User: The target is a galectin from Unidentata.

Target sequence: MDPVLGSALIDPWTRFHAKPMNGLVATDFVLMHGDTVQVKGRISPDAKDFVVHLGRDRDNLILHFNARFDYQTDENTILNTIVCNSLQDSVWGKEQRITDFPFEQGAKVQLSFIFLSAEIKVKLAEGHEFTFPNRLGLKTISYIKVEGDFRIRALKFL

Starting nanobody, numbered sequentially like the target: QVQLQESGGGLVQAGGSLRLSCAASAAISSFNAMGWYRQAPGKERAAAAAANRDGNTFAADSVKGRFTISRDNAKNTVYLQMNSLKPEDTAVYYCAATRYHGEPVQYWGQGTQVTVSS

Predicted starting complex, target first:
């Protein structure tokens, strides 16, 4: 039985007041439908994962974007995977996994998040993109967090 | 497959101290966040303290300044030092862990009882 934590439990990981050594939290902005935010930086040479959160606030995320690199565990090898989800009033939705993974540890990257009315279009690299539904029905995005094994260089609003 | 085992619970007088330990069956360096939840009688399970591999820590307002979390990768163990204990700290304490940033708890321990008498 795979226990999926339901709405009754408050997860402190999503409520961390992050002091990311190489990341950021920004709240003094507004994206409207049609606007883009770009995240530029470098993935750490020994990266295990990094995350980008977009939403209204830390409890209401239109997008949780988690890039996971190969971990070697005692039992299982964790393959390179992007895992996306939503968070609504601190309740996680259903995970969406993307196996197209154009990231390398140690490399520079530019991620583009295009906010549309029904979805976010995510551009990972030239020729590598996917969409994620706007499950919350947000009309604006005013919260971004970048965290994990990723050294951010620039955040651009277009 | 990951197992978390708590120890160090028990009965202690108010004002006393306890140190909880959580041993993991996998290297704790493979987890981003580890920490402690607690469930008092008749209450929902709530986060008490947590630490991630980036050096960030969290402590609930009710325990700030009294509880200290630490990770020891060499012993593959996470500790919760609980000082100045109060009767309201009486609860079952659960070790918890997750591998990735910004993720919910993936692994739970079985729990250890802490009882603080007045």
């Amino acid at each position: 039985m795979d226990p999926v934590l339901g709405s009754a439990l408050i997860d402190p990981w999503t409520r961390f007041h992050a002091k990311p050594m190489n990341g950021l939290v920004a709240t003094d902005f507004v994206l409207m439908h049609g606007d883009t935010v770009q995240v530029k930086g470098r993935i750490s040479p020994d990266a295990k994962d990094f995350v980008v959160h977009l939403g209204r606030d830390r409890d209401n995320l239109i997008l949780h974007f988690n890039a996971r690199f190969d971990y070697q565990t005692d039992e299982n090898t964790i393959l390179n995977t992007i895992v996306c989800n939503s968070l609504q009033d601190s309740v996680w939705g259903k995970e969406q996994r993307i196996t197209d993974f154009p990231f390398e540890q140690g490399a520079k990257v530019q991620l583009s998040f295009i906010f549309l009315s029904a979805e976010i279009k995510v551009k990972l690299a030239e020729g590598h993109e996917f969409t994620f539904p706007n499950r919350l029905g947000l009309k604006t995005i005013s919260y971004i967090k970048v965290e994990g094994d990723f050294r951010i260089r620039a955040l651009k609003f277009l | 497959q990951v197992q978390l085992q708590e120890s160090g619970g028990g009965l202690v007088q108010a004002g006393g101290s306890l140190r909880l330990s959580c041993a993991a069956s996998a290297a704790i360096s493979s987890f981003n966040a580890m920490g402690w939840y607690r469930q008092a009688p008749g209450k929902e399970r709530a986060a008490a303290a947590a630490a991630n591999r980036d050096g960030n820590t969290f402590a609930a307002d009710s325990v700030k300044g009294r509880f200290t979390i630490s990770r020891d990768n060499a012993k593959n163990t996470v500790y919760l030092q609980m000082n100045s204990l109060k009767p309201e700290d009486t609860a079952v304490y659960y070790c918890a862990a997750t591998r990735y940033h910004g993720e919910p708890v993936q692994y739970w321990g079985q729990g250890t009882q802490v009882t603080v008498s007045s």

Advisor: All structures and binding changes here are computed predictions, not measurements.

User: In the first trial, do D54I and N56Y reduce the binder's affinity?

Advisor: Yes, predicted affinity falls, so the starting design remains the template, our best so far. In CDR2, Asp54 has no steady contact and Asn56 only grazes target Ala18 and Lys19. The variant cannot be placed reliably, and those sparse contacts don't explain why.

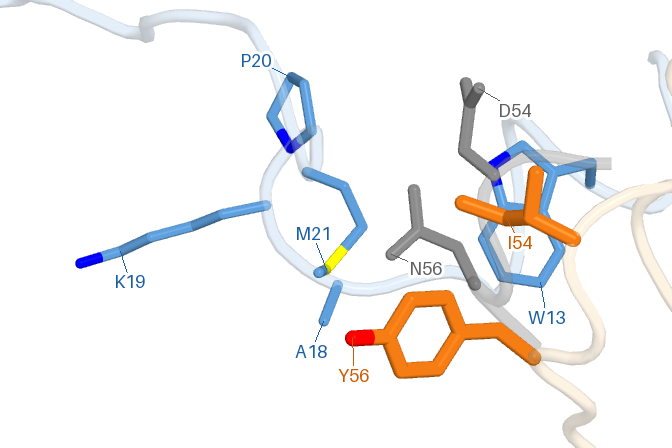
N56Y and D54I near target Trp13, Ala18 and Lys19, with old side chains gray, new ones orange and target residues blue. Each close-up shows one of several predicted models, with close polar atoms joined by dashes; some don't hold up in repeat predictions, and the text doesn't count them.

User: Is the T98I, Y100I, H101Y variant a stronger binder than the template?

Advisor: No, it is predicted to be far weaker. In the template's CDR3, Thr98 touches target Trp13, Tyr100 lies against Asp49, Arg68 and Tyr71, and His101 hydrogen-bonds to Asp49. No convincing pose emerges, perhaps because so much changes together.

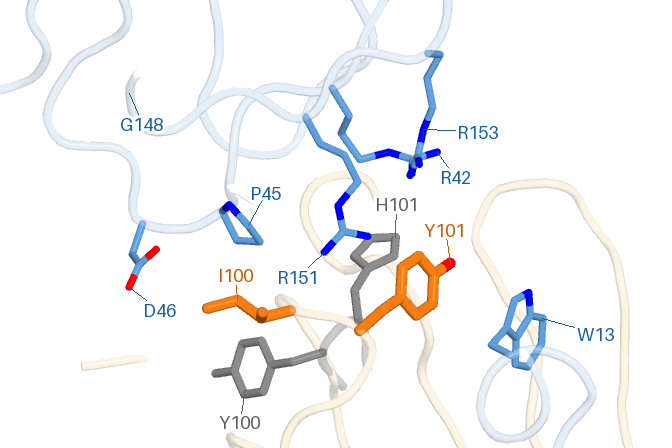
H101Y and Y100I with target Trp13, Asp46 and Gly148.

User: How do D54E and R99N alter the interaction?

Advisor: The modelled interaction is diminished. Neither Asp54 nor CDR3's Arg99 steadily touches the target, so contacts don't explain the loss or the uncertain pose.

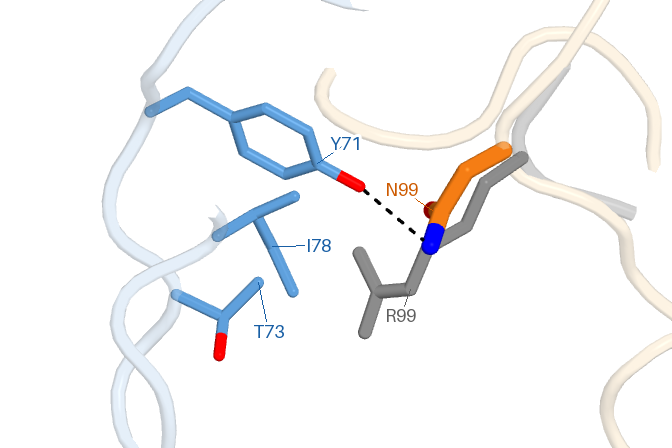
R99N near target Tyr71, Thr73 and Ile78.

User: Tell me if N52L, T98V and Y100H compromise binding.

Advisor: Yes, severely, the predictions say. CDR2's Asn52 has no steady partner, but Val98 removes a hydroxyl beside target Trp13, and His100 offers a smaller ring to Arg68 and Tyr71. Either might matter, though the new placement is too uncertain to tell.

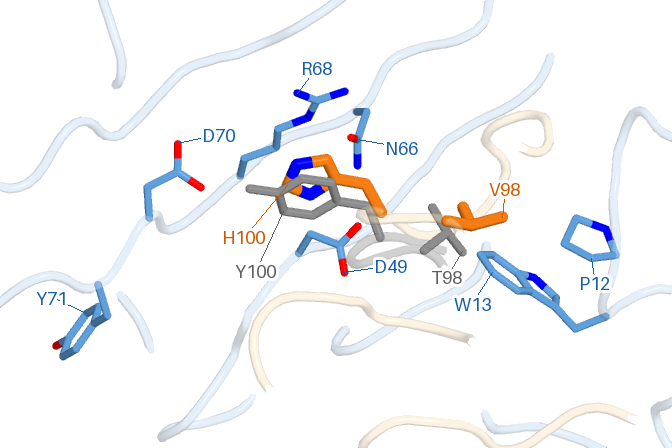
Y100H and T98V with target Trp13, Arg68 and Tyr71.

User: Up, down or flat: binding after R53N, P104K and V105R?

Advisor: Sharply down in the prediction, with no dependable pose. CDR2 gives up Arg53, which forms salt bridges with target Asp49 and Asp149. CDR3's Pro104 and Val105, resting on target Trp92 and Trp13, become long, charged residues that may fit poorly.

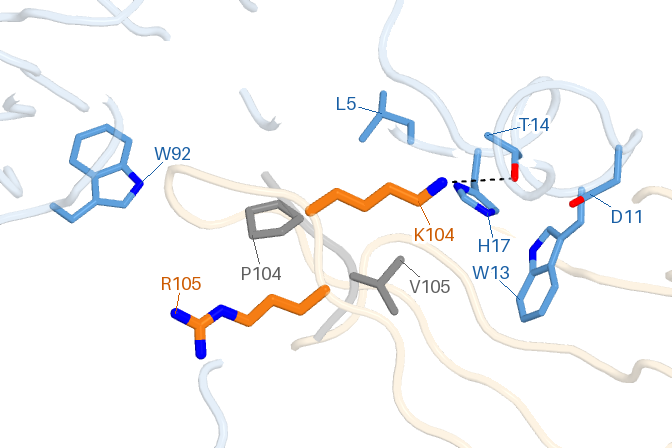
P104K and V105R near target Trp13 and Trp92.

User: Are A33Y, A50V and F58G a help, a hindrance or neither?

Advisor: A predicted help, giving a new template. In CDR1, Ala33 touches only target Trp13, whereas Tyr33 also reaches Pro12 and hydrogen-bonds to Glu147. In CDR2, Val50 trades target Trp13 for Pro12 while keeping Phe16, which Gly58 merely brushes after losing its ring.

The binder shifts, bringing its Ala47 onto target Phe16 and Asn56 onto Trp13 and Met21. Some contacts go, including binder Arg53's bridge to Asp49. No single mutation can take the credit.

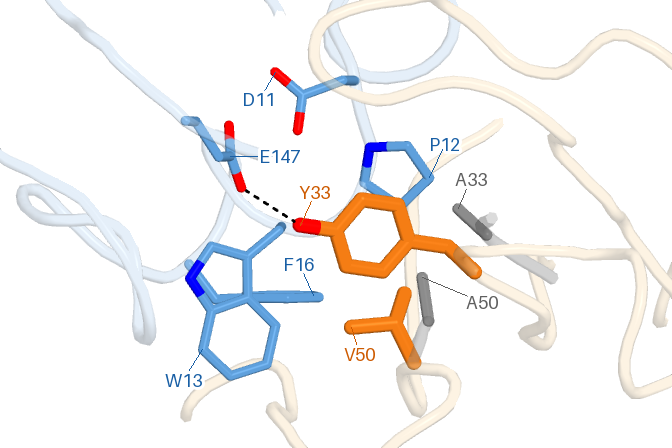
A33Y and A50V with target Pro12, Trp13, Phe16 and Glu147.

User: Do Y33R and A59T reduce affinity?

Advisor: Yes, predicted affinity drops steeply and the pose is unresolved. CDR2's Ala59 hardly meets the target, so the likelier cause is replacing Tyr33's ring with a flexible, charged chain beside target Pro12 and Trp13.

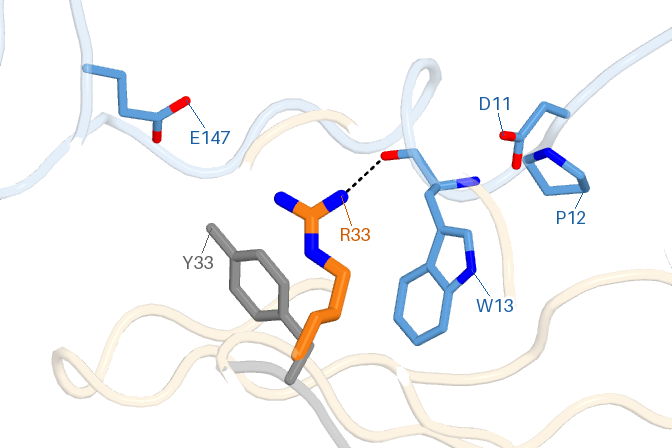
Y33R beside target Pro12, Trp13 and Glu147.

User: Is the R53W, H101S, V105F variant stronger than the template?

Advisor: No, it is modelled as weaker. Trp53 escapes Arg53's like-charge encounter with target Lys48 and hydrogen-bonds to Asp149, while Phe105 settles on Pro12. Ser101 keeps the hydrogen bonds to target Asp49 but loses histidine's packing against it, Val51, Glu147 and Gly148. That loss may outweigh the gains, and binder Asn56 and Tyr100 shed contacts too.

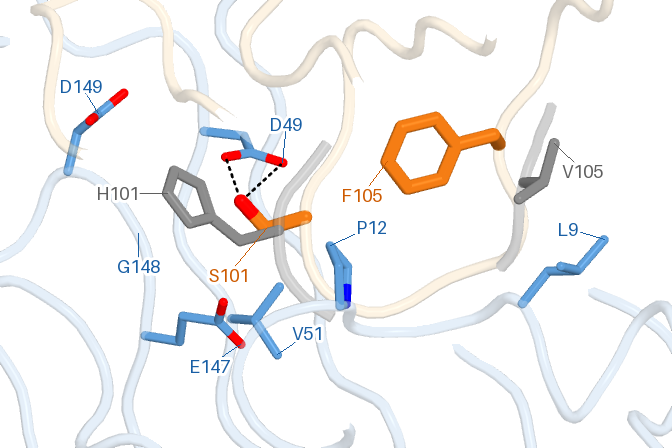
H101S and V105F with target Pro12, Asp49, Val51 and Glu147.

User: How do T57H, T98L and E103Y alter the interaction?

Advisor: It is greatly diminished in the prediction, with no credible placement. CDR2's Thr57 and CDR3's Thr98 only skim the target. CDR3's Glu103, however, hydrogen-bonds to target His64 and forms a salt bridge with Arg68, which neutral tyrosine cannot replace.

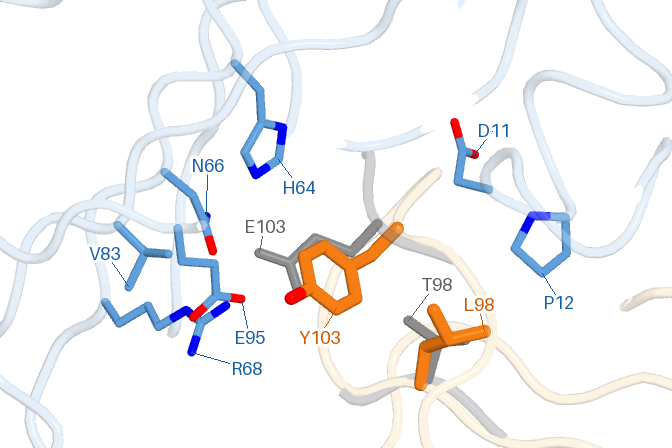
E103Y and T98L laid onto the template's pose, near target Pro12, His64 and Arg68.

User: Do S30T, Y33K and Y100R compromise binding?

Advisor: Yes, predicted binding suffers badly, leaving the pose in doubt. CDR1's Ser30 just grazes target Lys48. The other mutations replace well-packed rings with positive charges, and Arg100 might be repelled by target Arg68.

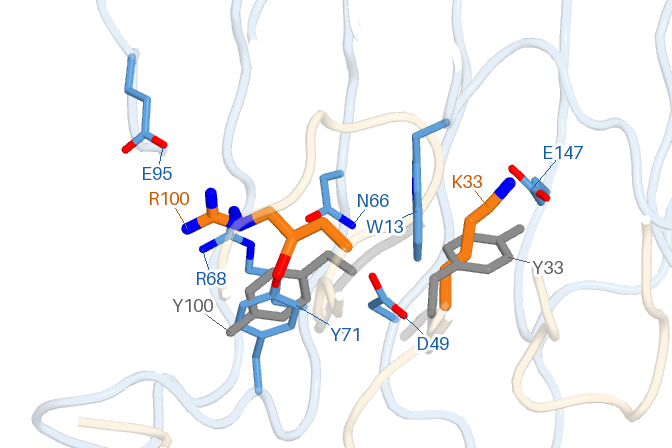
Y100R and Y33K with target Trp13, Arg68 and Tyr71.

User: Up, down or flat after Y33I and G58S?

Advisor: Up, as computed, and this becomes the template. Ile33 loses the hydrogen bond to target Glu147 but keeps nonpolar contact with Pro12 and Trp13. Ser58, unlike glycine, nestles against target Trp13, Phe16 and His17 and hydrogen-bonds to His17, plausibly more than compensating.

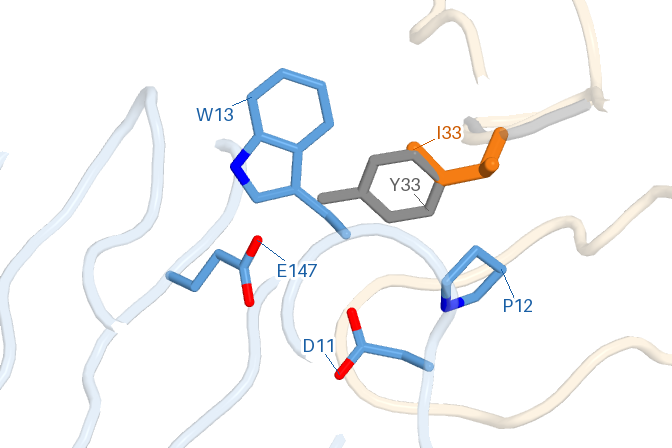
Y33I beside target Pro12, Trp13 and Glu147.

User: What is the verdict on T57L, S58G and Y100W?

Advisor: Neither help nor hindrance is predicted, so the template stays. Gly58 gives up serine's hydrogen bond to target His17, but Leu57's backbone makes one. Trp100 drops tyrosine's bond to target Asp70 and spreads onto Tyr71 and Ile78. Gains and losses may cancel.

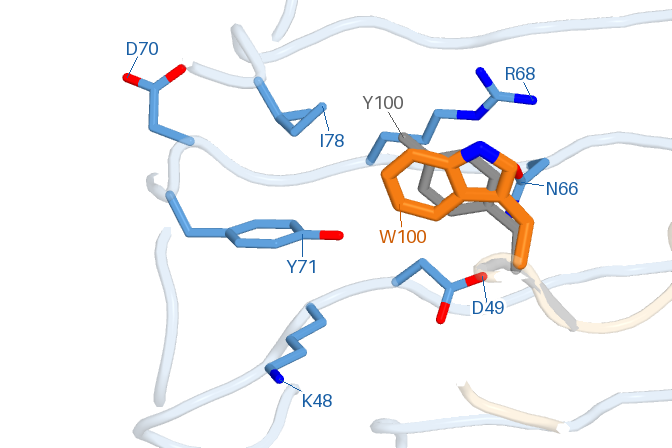
Y100W with target Arg68, Asp70, Tyr71 and Ile78.

User: Do I33L, N56S and E103P reduce affinity?

Advisor: Yes, predicted affinity falls greatly, and the binder sits differently. Leu33 loses hold of target Pro12 and Trp13, and Ser56 of Trp13 and Met21. Pro103 touches target Trp92 and makes a backbone hydrogen bond to Arg68, but forfeits glutamate's salt bridge and His64 bond.

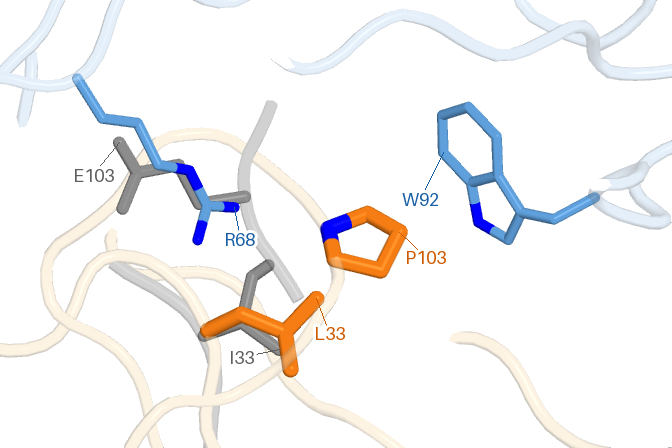
E103P and I33L, with the old binder laid onto the new pose, near target Arg68 and Trp92.

User: Is the I33Y, Y100W, V105P variant stronger than the template?

Advisor: Yes, it is predicted to be stronger and becomes the template. Tyr33 regains its hydrogen bond to target Glu147, now with Ser58 also present. Trp100 again exchanges target Asp70 for Tyr71 and Ile78, while Pro105, like valine, makes only glancing contact. Binder Ala27's backbone also bonds to target Asp74, and Ala60 meets Phe16. Broader aromatic contact may help, though no mutation is isolated.

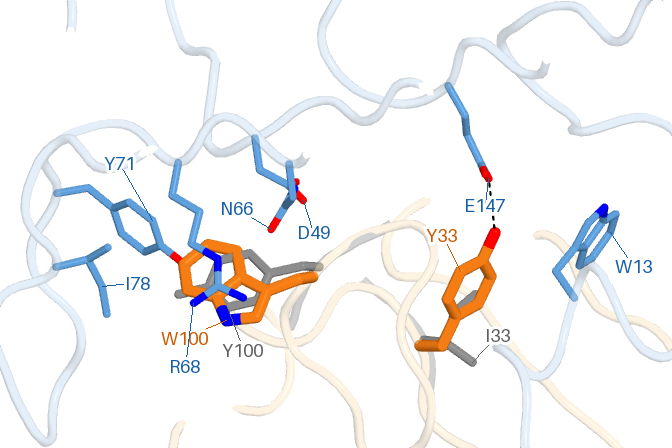
Y100W and I33Y with target Trp13, Tyr71, Ile78 and Glu147.

User: How do N56D, H101K and Y107H alter the interaction?

Advisor: The computed interaction is much diminished, with no trustworthy pose. Asp56 puts a charge where asparagine meets target Trp13 and Met21, and Lys101 removes the ring fitted against Asp49 and Val51. Either could be costly, whereas CDR3's Tyr107 has no steady contact to lose.

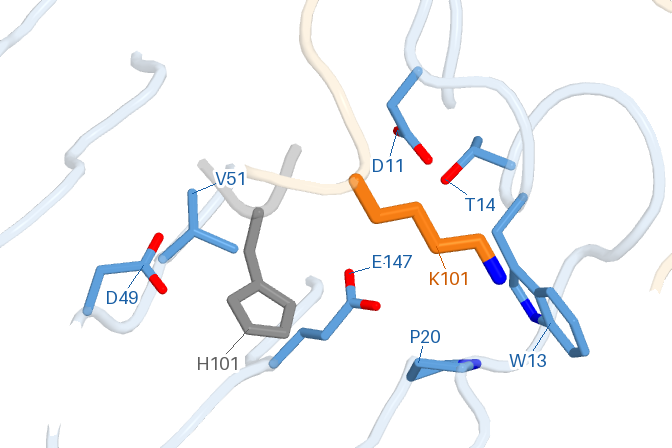
H101K laid onto the template's pose, near target Asp49, Val51 and Glu147.

User: Tell me if Y33A, W100Y and P104T compromise binding.

Advisor: Yes, heavily, according to the prediction. Ala33 loses target Pro12 and Glu147, Tyr100 loses Tyr71 and Ile78, and Thr104 gives up proline's snug fit against Leu9, Ile10 and Trp92. The binder shifts, and its Asn56 leaves target Trp13 and Met21.

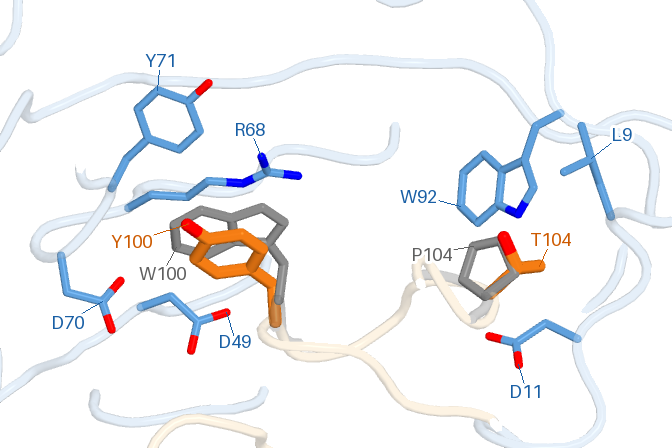
W100Y and P104T with target Leu9, Arg68, Tyr71 and Trp92.

User: Up, down or flat after V50A, S58G and W100Y?

Advisor: Down, as modelled. Each side chain shrinks: Ala50 loses target Phe16, Gly58 loses the His17 hydrogen bond, and Tyr100 falls short of Tyr71 and Ile78. A new backbone bond from binder Val2 to target Glu75 apparently doesn't compensate.

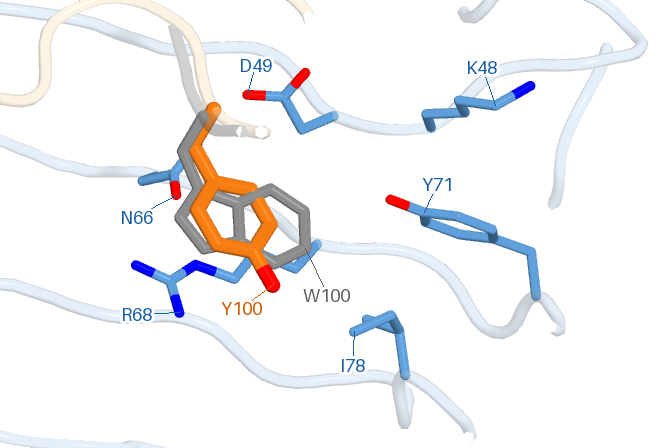
W100Y with target Asp49, Arg68, Tyr71 and Ile78.

User: Which design is best overall, and what does this target want?

Advisor: The best carries A33Y, A50V, F58S, Y100W and V105P. It is predicted to bind far better than the start, in a confidently modelled pose.

Its sequence: QVQLQESGGGLVQAGGSLRLSCAASAAISSFNYMGWYRQAPGKERAAAAVANRDGNTSAADSVKGRFTISRDNAKNTVYLQMNSLKPEDTAVYYCAATRWHGEPPQYWGQGTQVTVSS

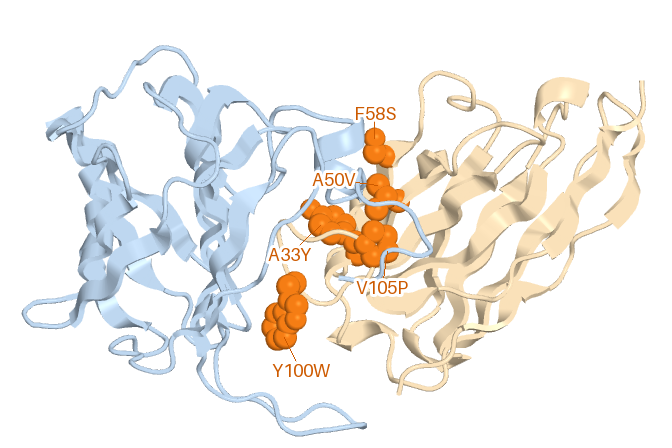
The final complex, with the target pale blue, the binder pale orange and side chains differing from the start as orange spheres.

The predictions favor covering the target's helical patch of Pro12, Trp13 and Phe16. Binder position 33 suits a nonpolar side chain, especially tyrosine, which also bonds to target Glu147. Val50 and Asn56 add packing, and the small, polar Ser58 bonds to target His17.

In CDR3, they favor a large aromatic at 100 against target Arg68, Tyr71 and Ile78, histidine at 101 to both pack and hydrogen-bond at Asp49, glutamate at 103 for His64 and Arg68, and proline at 104 against Trp92.

They disfavor positive charges at binder positions 33 and 100, nonaromatic residues at 100, and replacing His101, Glu103 or Pro104. Since every trial combines mutations, these preferences are inferences.